# Redesigning an antibody against an archaeal DUF4258 protein

The target is a DUF4258 domain-containing protein from a Candidatus Woesearchaeota archaeon.

Target sequence: MMGGIYTTRPIKEIGSKAFRRLLKGREIAVSSHALDHIERKERKIFKEEELIRIAGKDNPRKCHLQENGRYSAYYRKPGGYTKIVIELENDNAVIVSFMNVIELPKIR

Starting antibody Fv, with each chain numbered sequentially: VH: QVQLLQGGAGLLKPSETLSLTCAVYGGLFSRYIWSWIRQPPGKGLEWIGEIMDEDTTNYNPSLESRISISVDTSKNQVFLRVRFVTAADTAVYFCSGEYEDPSSYDDTDIWGQGTMVTVSS VL: DIVMTQSPLSLPVTPGEPASISCRSSQSMLSYGIPELLVWYLQKPGQAPHLLIYLASSRASGVPGRFSGSGSGTDFTLKISRVEVEDVGVYYCMQEDARPYTFGQGTKLEIK

Structure prediction before any mutation:
């Protein structure tokens, strides 16, 4: 047994269509921790409403289920991708982290 | 409303290249996942592949060496090419588009009318 | 590839009676706590397929309540509580668990 701590390691690729279906009927929000990170870092790349729009309206180009039960989704943008990590809770889809990356992960 | 109009060759000889077009009218072309699915006469359905943009495609491995799926976003068109066809490629070919909006109740699963392709023996 | 096996392949039904269609996958789709990525399509005569059920049990927009999907792991079922004449066609299950996505052979539902 893996010691009871679940990691961010991707364990299964989820098709973009299937991921969008998993989001259906859920309200999309950004966690308070992720919001604090935005303001503390003075990031100009993303605003709360823009992250919600991306997760709600765009199709990810690649999506994985992580060992911790969260989903990492990669959305196209100029010069690379925005990686958004989403946790599904009851009637919500919560954005718990995000970052810009240049390339899609080479996993699967 | 989004509508799909299919076009392309109907009768081919073995070893030729099948080229099909799916023209998309109405809606936000870049928000859809475009797929090709085929159905041999009197038989079931086979997933050929999908495309989200010119850098993001996924193909059925059984066909991968012979196919390409591409888009022309300036013309809102999706293309399928199948090289070196044989009689086994005879089928009705469908293009389909899917866009799910989690905040919307509306269904966004759309299919073209299908194009019958016959490969002679 | 995941092989999807449907039964029966032919299903004659009297209008007003229930119908049940089975779909079995060659490997389990229940893993890691995510919902089963199984869909059902109906292809009416002379038409392209259209989506009925996704995530094994969720009805697509506009699909009548008499259609329901269930199952987990390797065994899935589509039920029609009261068949109507407009339900005639070929029903396909399809797995979206792993590429390539694959369909069952189809079940032709027809009126007796």
């Amino acid at each position: 047994m893996m010691g009871g701590i679940y990691t961010t390691r991707p364990i299964k690729e989820i098709g973009s269509k299937a991921f969008r279906r998993l989001l259906k009927g859920r309200e999309i929000a950004v966690s308070s921790h992720a919001l604090d990170h935005i303001e503390r870092k003075e990031r100009k790349i993303f605003k709360e409403e823009e992250l919600i729009r991306i997760a709600g309206k765009d199709n990810p180009r690649k999506c994985h289920l992580q060992e911790n039960g969260r989903y990492s989704a990669y959305y196209r943008k100029p010069g690379g991708y925005t990686k958004i990590v989403i946790e599904l809770e009851n009637d919500n889809a919560v954005i718990v982290s995000f970052m810009n990356v240049i390339e899609l992960p080479k996993i699967r | 409303q989004v509508q799909l109009l299919q076009g392309g060759a109907g009768l081919l000889k073995p070893s030729e290249t099948l080229s099909l077009t799916c023209a998309v009218y109405g809606g936000l072309f870049s928000r859809y996942i475009w797929s090709w699915i085929r159905q041999p006469p009197g038989k079931g359905l086979e997933w050929i592949g999908e495309i989200m943009d010119e850098d993001t495609t996924n193909y059925n491995p059984s066909l991968e060496s012979r196919i390409s799926i591409s888009v022309d976003t300036s013309k809102n068109q999706v293309f399928l090419r199948v090289r070196f066809v044989t009689a086994a490629d005879t089928a009705v070919y469908f293009c389909s588009g899917e866009y799910e909006d989690p905040s919307s109740y509306d269904d966004t699963d759309i299919w073209g009318q299908g194009t019958m392709v016959t490969v002679s023996s | 590839d995941i092989v999807m096996t449907q039964s029966p392949l032919s299903l004659p039904v009297t209008p007003g009676e229930p119908a049940s269609i089975s779909c079995r996958s060659s490997q389990s789709m229940l893993s890691y706590g995510i919902p089963e990525l199984l869909v059902w399509y109906l292809q009416k005569p002379g038409q392209a397929p259209h989506l009925l059920i996704y995530l094994a049990s969720s009805r697509a927009s506009g699909v009548p309540g008499r259609f329901s999907g269930s199952g987990s792991g390797t065994d899935f079922t589509l039920k029609i509580s009261r068949v109507e004449v407009e339900d005639v066609g070929v029903y396909y299950c399809m797995q979206e668990d792993a590429r390539p996505y694959t369909f069952g052979q189809g079940t032709k539902l027809e009126i007796k």

Every structure and binding effect described here is a computed prediction, and nothing has been measured.

## Step 1: heavy D55R and light S31Y

How do heavy D55R and light S31Y affect the starting design? The pair comes out ahead in the prediction and becomes the parent, the design on which later substitutions are made.

Light S31, in CDR-L1, has no lasting contact, whereas the tyrosine lies against target K12. Neighbouring light Y32 loses target I11 and L65. In CDR-H2, heavy D55 gives up a salt bridge to target R76, and the new arginine rests against R76 despite their like charges. Arginines can stack their flat ends, but neither substitution can take the credit alone.

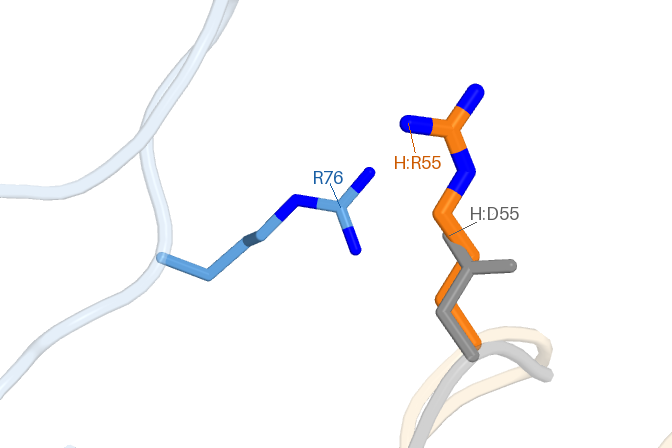
Heavy D55R beside target R76, with the old side chain in gray, the new one in orange and target residues in blue. In every panel, a dashed line is a polar contact in that particular model; the text follows the consensus of the predictions, so the two can differ.

## Step 2: light L55I

Does light L55I, which only moves a branch in the side chain, matter? It comes out behind in the prediction, so the parent stays.

Leucine at this CDR-L2 position touches both R21 and L22 on a target helix, while isoleucine reaches only L22. Branching closer to the backbone probably makes it harder to cover the arginine too.

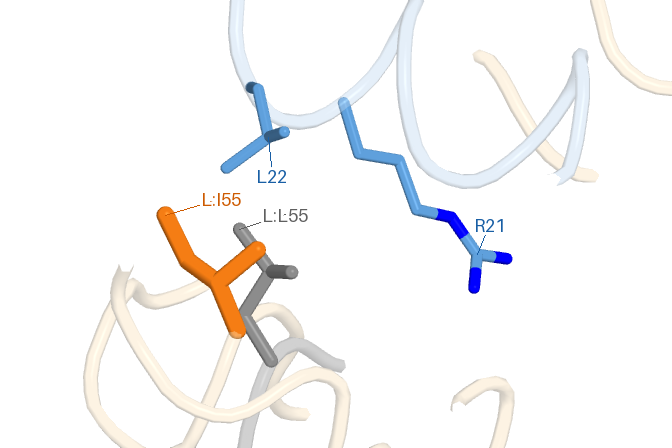
Light L55I with target R21 and L22.

## Step 3: heavy R31K and light D97W

What happens with heavy R31K and light D97W together? The prediction puts them behind the parent, and both are dropped.

In CDR-H1, heavy K31 keeps the backbone hydrogen bond to target N59 and trades contact with target K57 for a salt bridge to target D58. In CDR-L3, light W97 keeps the backbone hydrogen bond to target K12 and leans on that lysine, but cannot replace the aspartate's salt bridge. Light I34 also loses target Y71. Either substitution could be responsible.

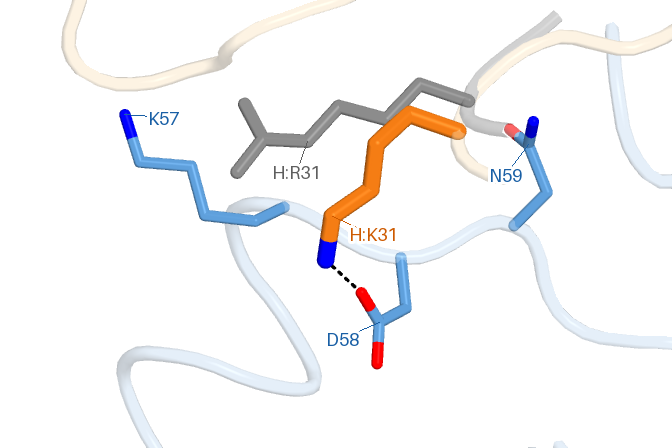
Heavy R31K with target K57, D58 and N59.

## Step 4: light D97E

Is light D97E, with the same charge and one more carbon, an even trade? It comes out far behind in the prediction and is discarded.

The glutamate keeps both the salt bridge and the backbone hydrogen bond to target K12, and also presses against it, while light I34 loses touch with K12. These contacts do not explain so large a drop. The extra length may disturb how the light chain fits around the lysine.

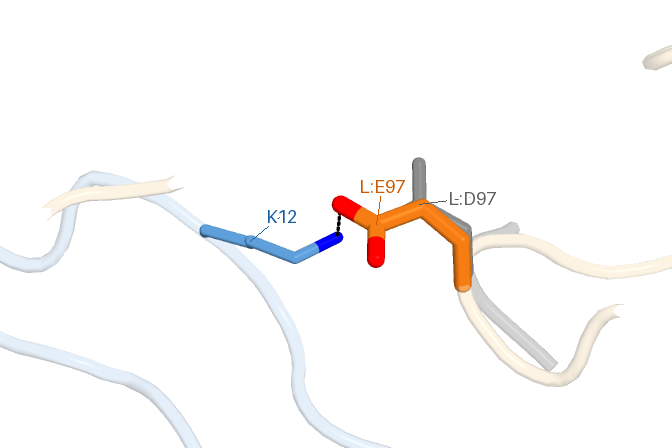
Light D97E with target K12.

## Step 5: heavy M52K and light P35M

How do heavy M52K and light P35M fare? They land far behind in the prediction, leaving the parent in place.

The variant has no reliable modelled binding position, so only the old contacts offer clues. Heavy M52, in CDR-H2, lies against target S16 and R61, where a lysine would bring positive charge up to an arginine. Light P35 touches target L22, and removing a proline may loosen CDR-L1.

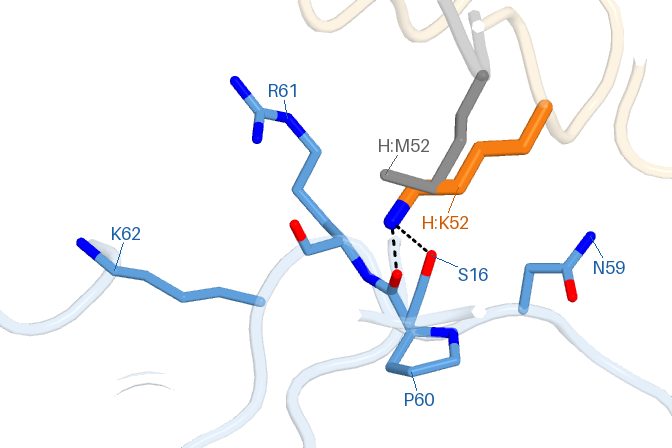
Heavy M52K with target S16, N59, P60, R61 and K62.

## Step 6: heavy D106L, light Y54L and light Y101R

What comes of combining heavy D106L, light Y54L and light Y101R? The trio falls far behind in the prediction and is set aside.

Again the complex cannot be modelled with confidence. In the parent, the framework residue light Y54 lies against target R21, while heavy D106 only grazes target K24 and light Y101 only grazes target G15. Losing an aromatic ring could hurt, as could shifting the charge toward positive opposite a basic surface.

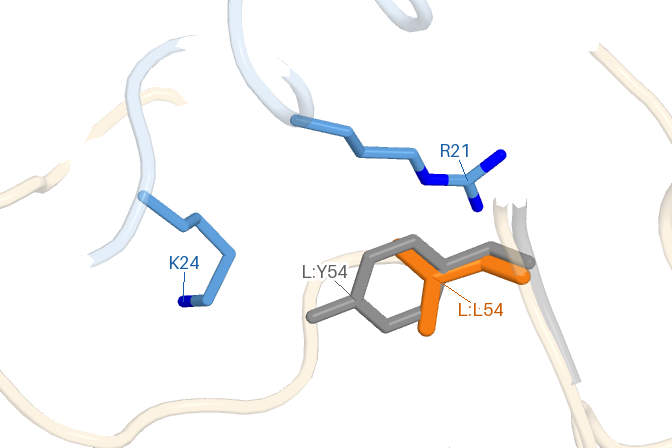
Light Y54L, laid onto the parent's pose, with target R21 and K24.

## Step 7: heavy E98F

What does heavy E98F do in CDR-H3? It comes out ahead in the prediction and becomes the new parent.

The glutamate touches target K17 and forms a salt bridge with it. Phenylalanine gives up that bridge but spreads across K17, R20 and R21 on the target helix. Nearby, heavy D109 gains a salt bridge to target R21, and heavy E100 shifts its packing from target R21 to K24. Lysine and arginine have long hydrocarbon stems and positive tips that both suit an aromatic face, which may explain why the ring outdoes an acid here.

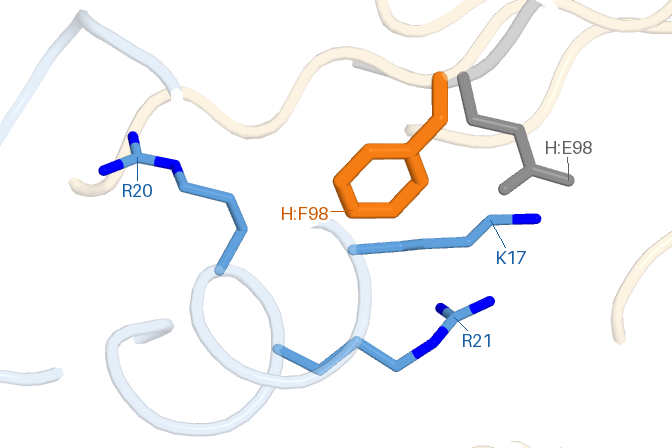
Heavy E98F with target K17, R20 and R21.

## Step 8: heavy E100D, light I34L and light R99A

Where do heavy E100D, light I34L and light R99A leave the design? They come out about level in the prediction, and the parent is kept.

In CDR-L1, light L34 extends the isoleucine's contact with target Y71 to target K12, I14, L22 and L65. Light A99, in CDR-L3, loses the salt bridge to target E13. Heavy D100 keeps its bridge to target K24 and its backbone hydrogen bond to target R20, but stops resting against R20. Heavy R31 and D101 both lose target K57. Gains and losses may cancel.

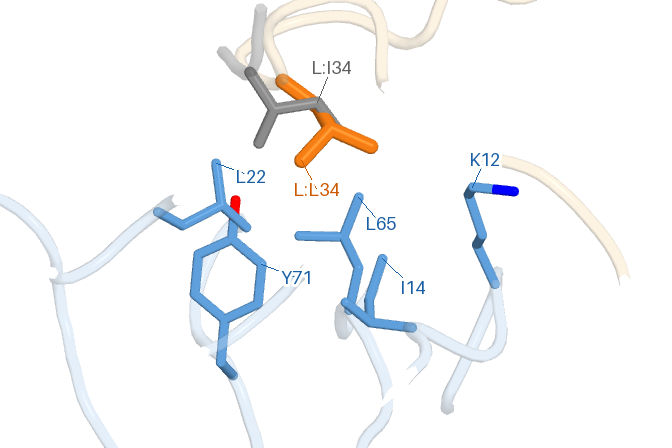
Light I34L with target K12, I14, L22, L65 and Y71.

## Step 9: light D97Q

How does a neutral amide, light D97Q, compare with the acid? The prediction places it behind, so the aspartate stays.

Glutamine touches target K12 and keeps the backbone hydrogen bond, but the salt bridge is gone. New contacts from light Y31 to target I11 and L65 do not make up the difference. Charge cannot be the whole story, since glutamate keeps the bridge and also falls behind. The site seems to suit aspartate's short reach.

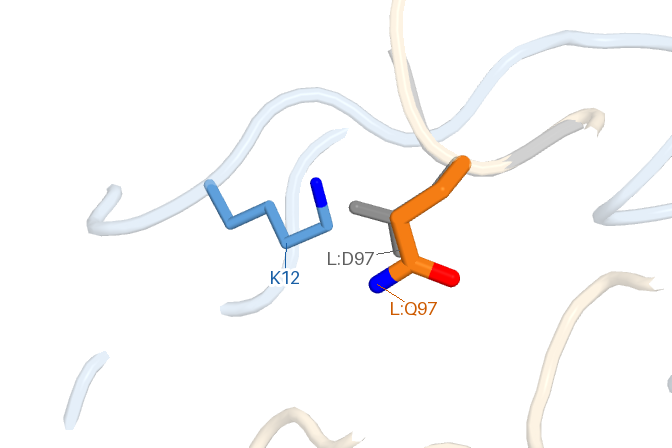
Light D97Q with target K12.

## Step 10: heavy T108E and light L37G

What is the effect of heavy T108E with light L37G? Together they come out far behind in the prediction, and neither is kept.

Heavy position 108, in CDR-H3, makes no consistent target contact in either form. Light L37, in CDR-L1, covers target A18, and glycine leaves it bare. Light D97 also loses its salt bridge and hydrogen bond to target K12, and heavy D53 its bridge to target R76. The missing leucine is the more visible suspect, though an indirect effect of the glutamate is possible.

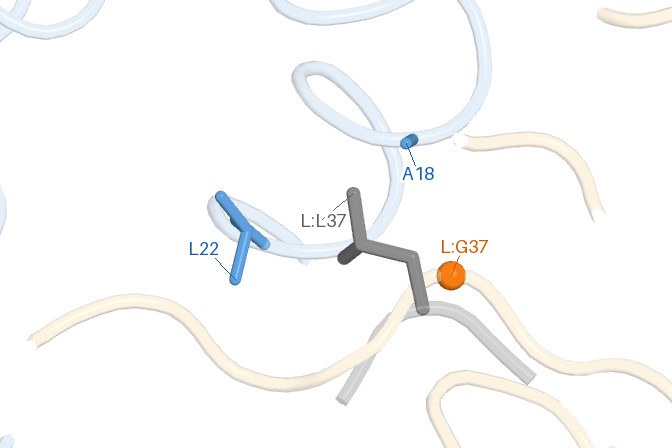
Light L37G with target A18 and L22.

## Step 11: heavy R55Q

Does heavy R55Q change things opposite target R76? It is roughly even with the parent in the prediction, and the arginine is retained.

Glutamine still lies against R76 and replaces the like-charge pairing with a hydrogen bond. That looks like friendlier chemistry, yet it brings no clear predicted gain, suggesting that positive charge here is neither needed nor very costly.

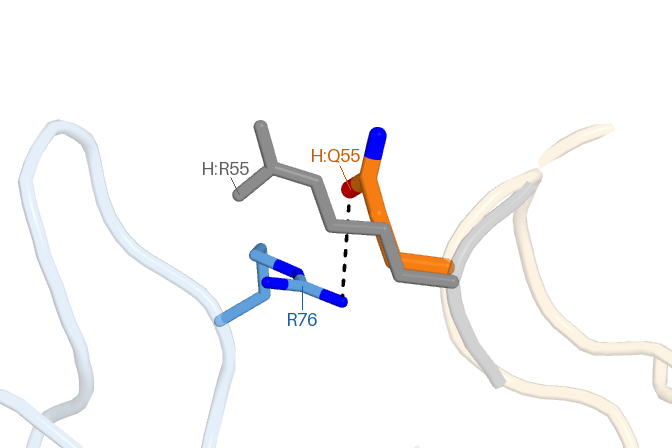
Heavy R55Q with target R76.

## Step 12: heavy F98L, heavy Y99S and light L55F

How does the design respond to heavy F98L, heavy Y99S and light L55F? It drops far behind in the prediction, so the parent stands.

Heavy L98 reaches target K17 but loses the ring's contacts with target R20 and R21. Heavy S99 loses the tyrosine's glancing contact with target K57. Light F55 still touches target R21 and L22, while light Y54 and heavy E100 let go of target K24. The loss of the ring at heavy 98 is a plausible cause, but it is not isolated here.

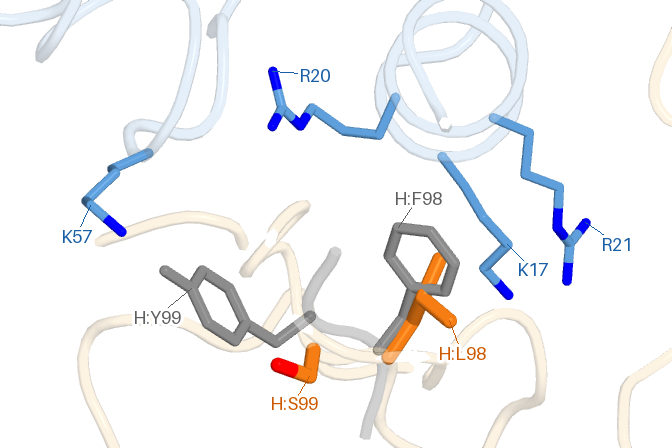
Heavy F98L and Y99S with target K17, R20, R21 and K57.

## Step 13: heavy M52W and heavy Y99D

What about heavy M52W with heavy Y99D? This variant comes out far behind in the prediction and is not carried forward.

Heavy W52 adds target P60 to the methionine's contacts with target S16 and R61, while heavy D99 no longer brushes target K57. Around them, heavy R31 and I33 lose target N59, and heavy D53 loses its salt bridge to target R61. The bulky tryptophan may push its neighbours away, or CDR-H3 may depend on the tyrosine for its shape.

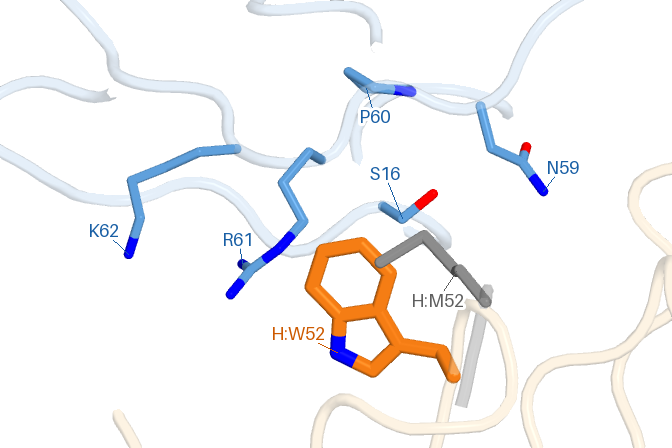
Heavy M52W with target S16, N59, P60, R61 and K62.

## Step 14: heavy R31K, heavy M52I and heavy D107L

How do heavy R31K, M52I and D107L work together? They come out ahead in the prediction, and all three enter the parent.

Heavy K31 keeps the backbone hydrogen bond to target N59 but leaves target K57. Heavy I52 holds target R61 and releases target S16. In CDR-H3, heavy D107 has no stable contact, whereas leucine settles against target R20, R21 and K24. Heavy E100 exchanges its close packing and backbone hydrogen bond for new salt bridges to target R20 and K57. Leucine covering those basic side chains is an appealing explanation, though the credit belongs to the set.

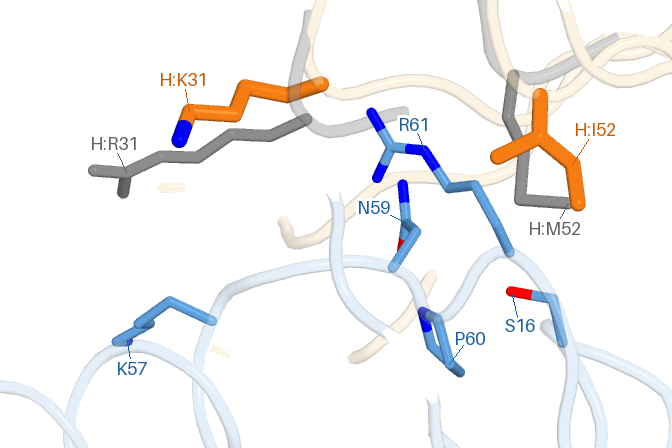
Heavy M52I and R31K with target S16, K57, N59, P60 and R61.

## Step 15: light Y31S

What happens when light Y31S restores the original serine? The prediction shows essentially no change, and the parent keeps its tyrosine.

Serine loses the contact with target K12, but light Y32 regains target I11 and L65, and light I34 moves from target K12 to L22. The loop appears to have two comparable arrangements, so the tyrosine is dispensable in this background.

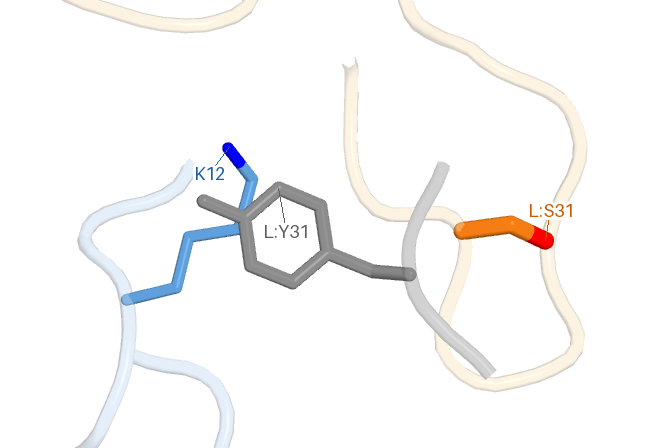
Light Y31S with target K12.

## The resulting design

The best design is the one from step 14, carrying heavy R31K, M52I, D55R, E98F and D107L, plus light S31Y. It comes out far ahead of the start in the prediction, with a confidently modelled interface.

Final sequence: VH: QVQLLQGGAGLLKPSETLSLTCAVYGGLFSKYIWSWIRQPPGKGLEWIGEIIDERTTNYNPSLESRISISVDTSKNQVFLRVRFVTAADTAVYFCSGFYEDPSSYDLTDIWGQGTMVTVSS VL: DIVMTQSPLSLPVTPGEPASISCRSSQSMLYYGIPELLVWYLQKPGQAPHLLIYLASSRASGVPGRFSGSGSGTDFTLKISRVEVEDVGVYYCMQEDARPYTFGQGTKLEIK

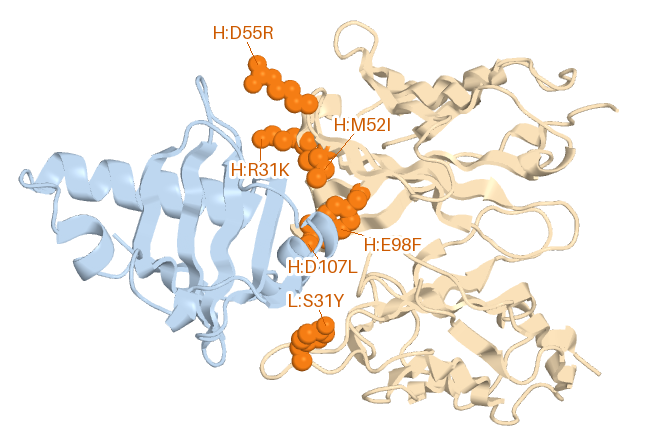
The final complex, with the target in pale blue, the binder in pale orange and side chains that differ from the start as orange spheres.

## What this target wants from a binder

The predictions favor covering the target's basic helix with aromatic and hydrophobic side chains. Phenylalanine at heavy 98, across target K17, R20 and R21, is the only substitution to come out ahead on its own. Heavy L107, light Y54 and light L55 share that surface, and light L37 and P35 cover target A18 and L22.

Around this patch, the favored design uses acids: heavy E100 for target R20, K24 and K57, heavy D53 and E54 for the target's R61 and R76 region, and specifically aspartate at light 97 for target K12. A moderately sized hydrophobic residue at heavy 52 meets target R61, while heavy 31 and 33 hold target N59. Heavy 55 accepts arginine or glutamine, and light 31 tyrosine or serine.

The predictions argue against longer side chains at light 97 and isoleucine at light 55. Judging only from combined substitutions, they also caution against lysine or tryptophan at heavy 52, glycine at light 37, and removing the rings at heavy 98, heavy 99 or light 54. On this positively charged surface, fit appears to matter as much as opposite charge.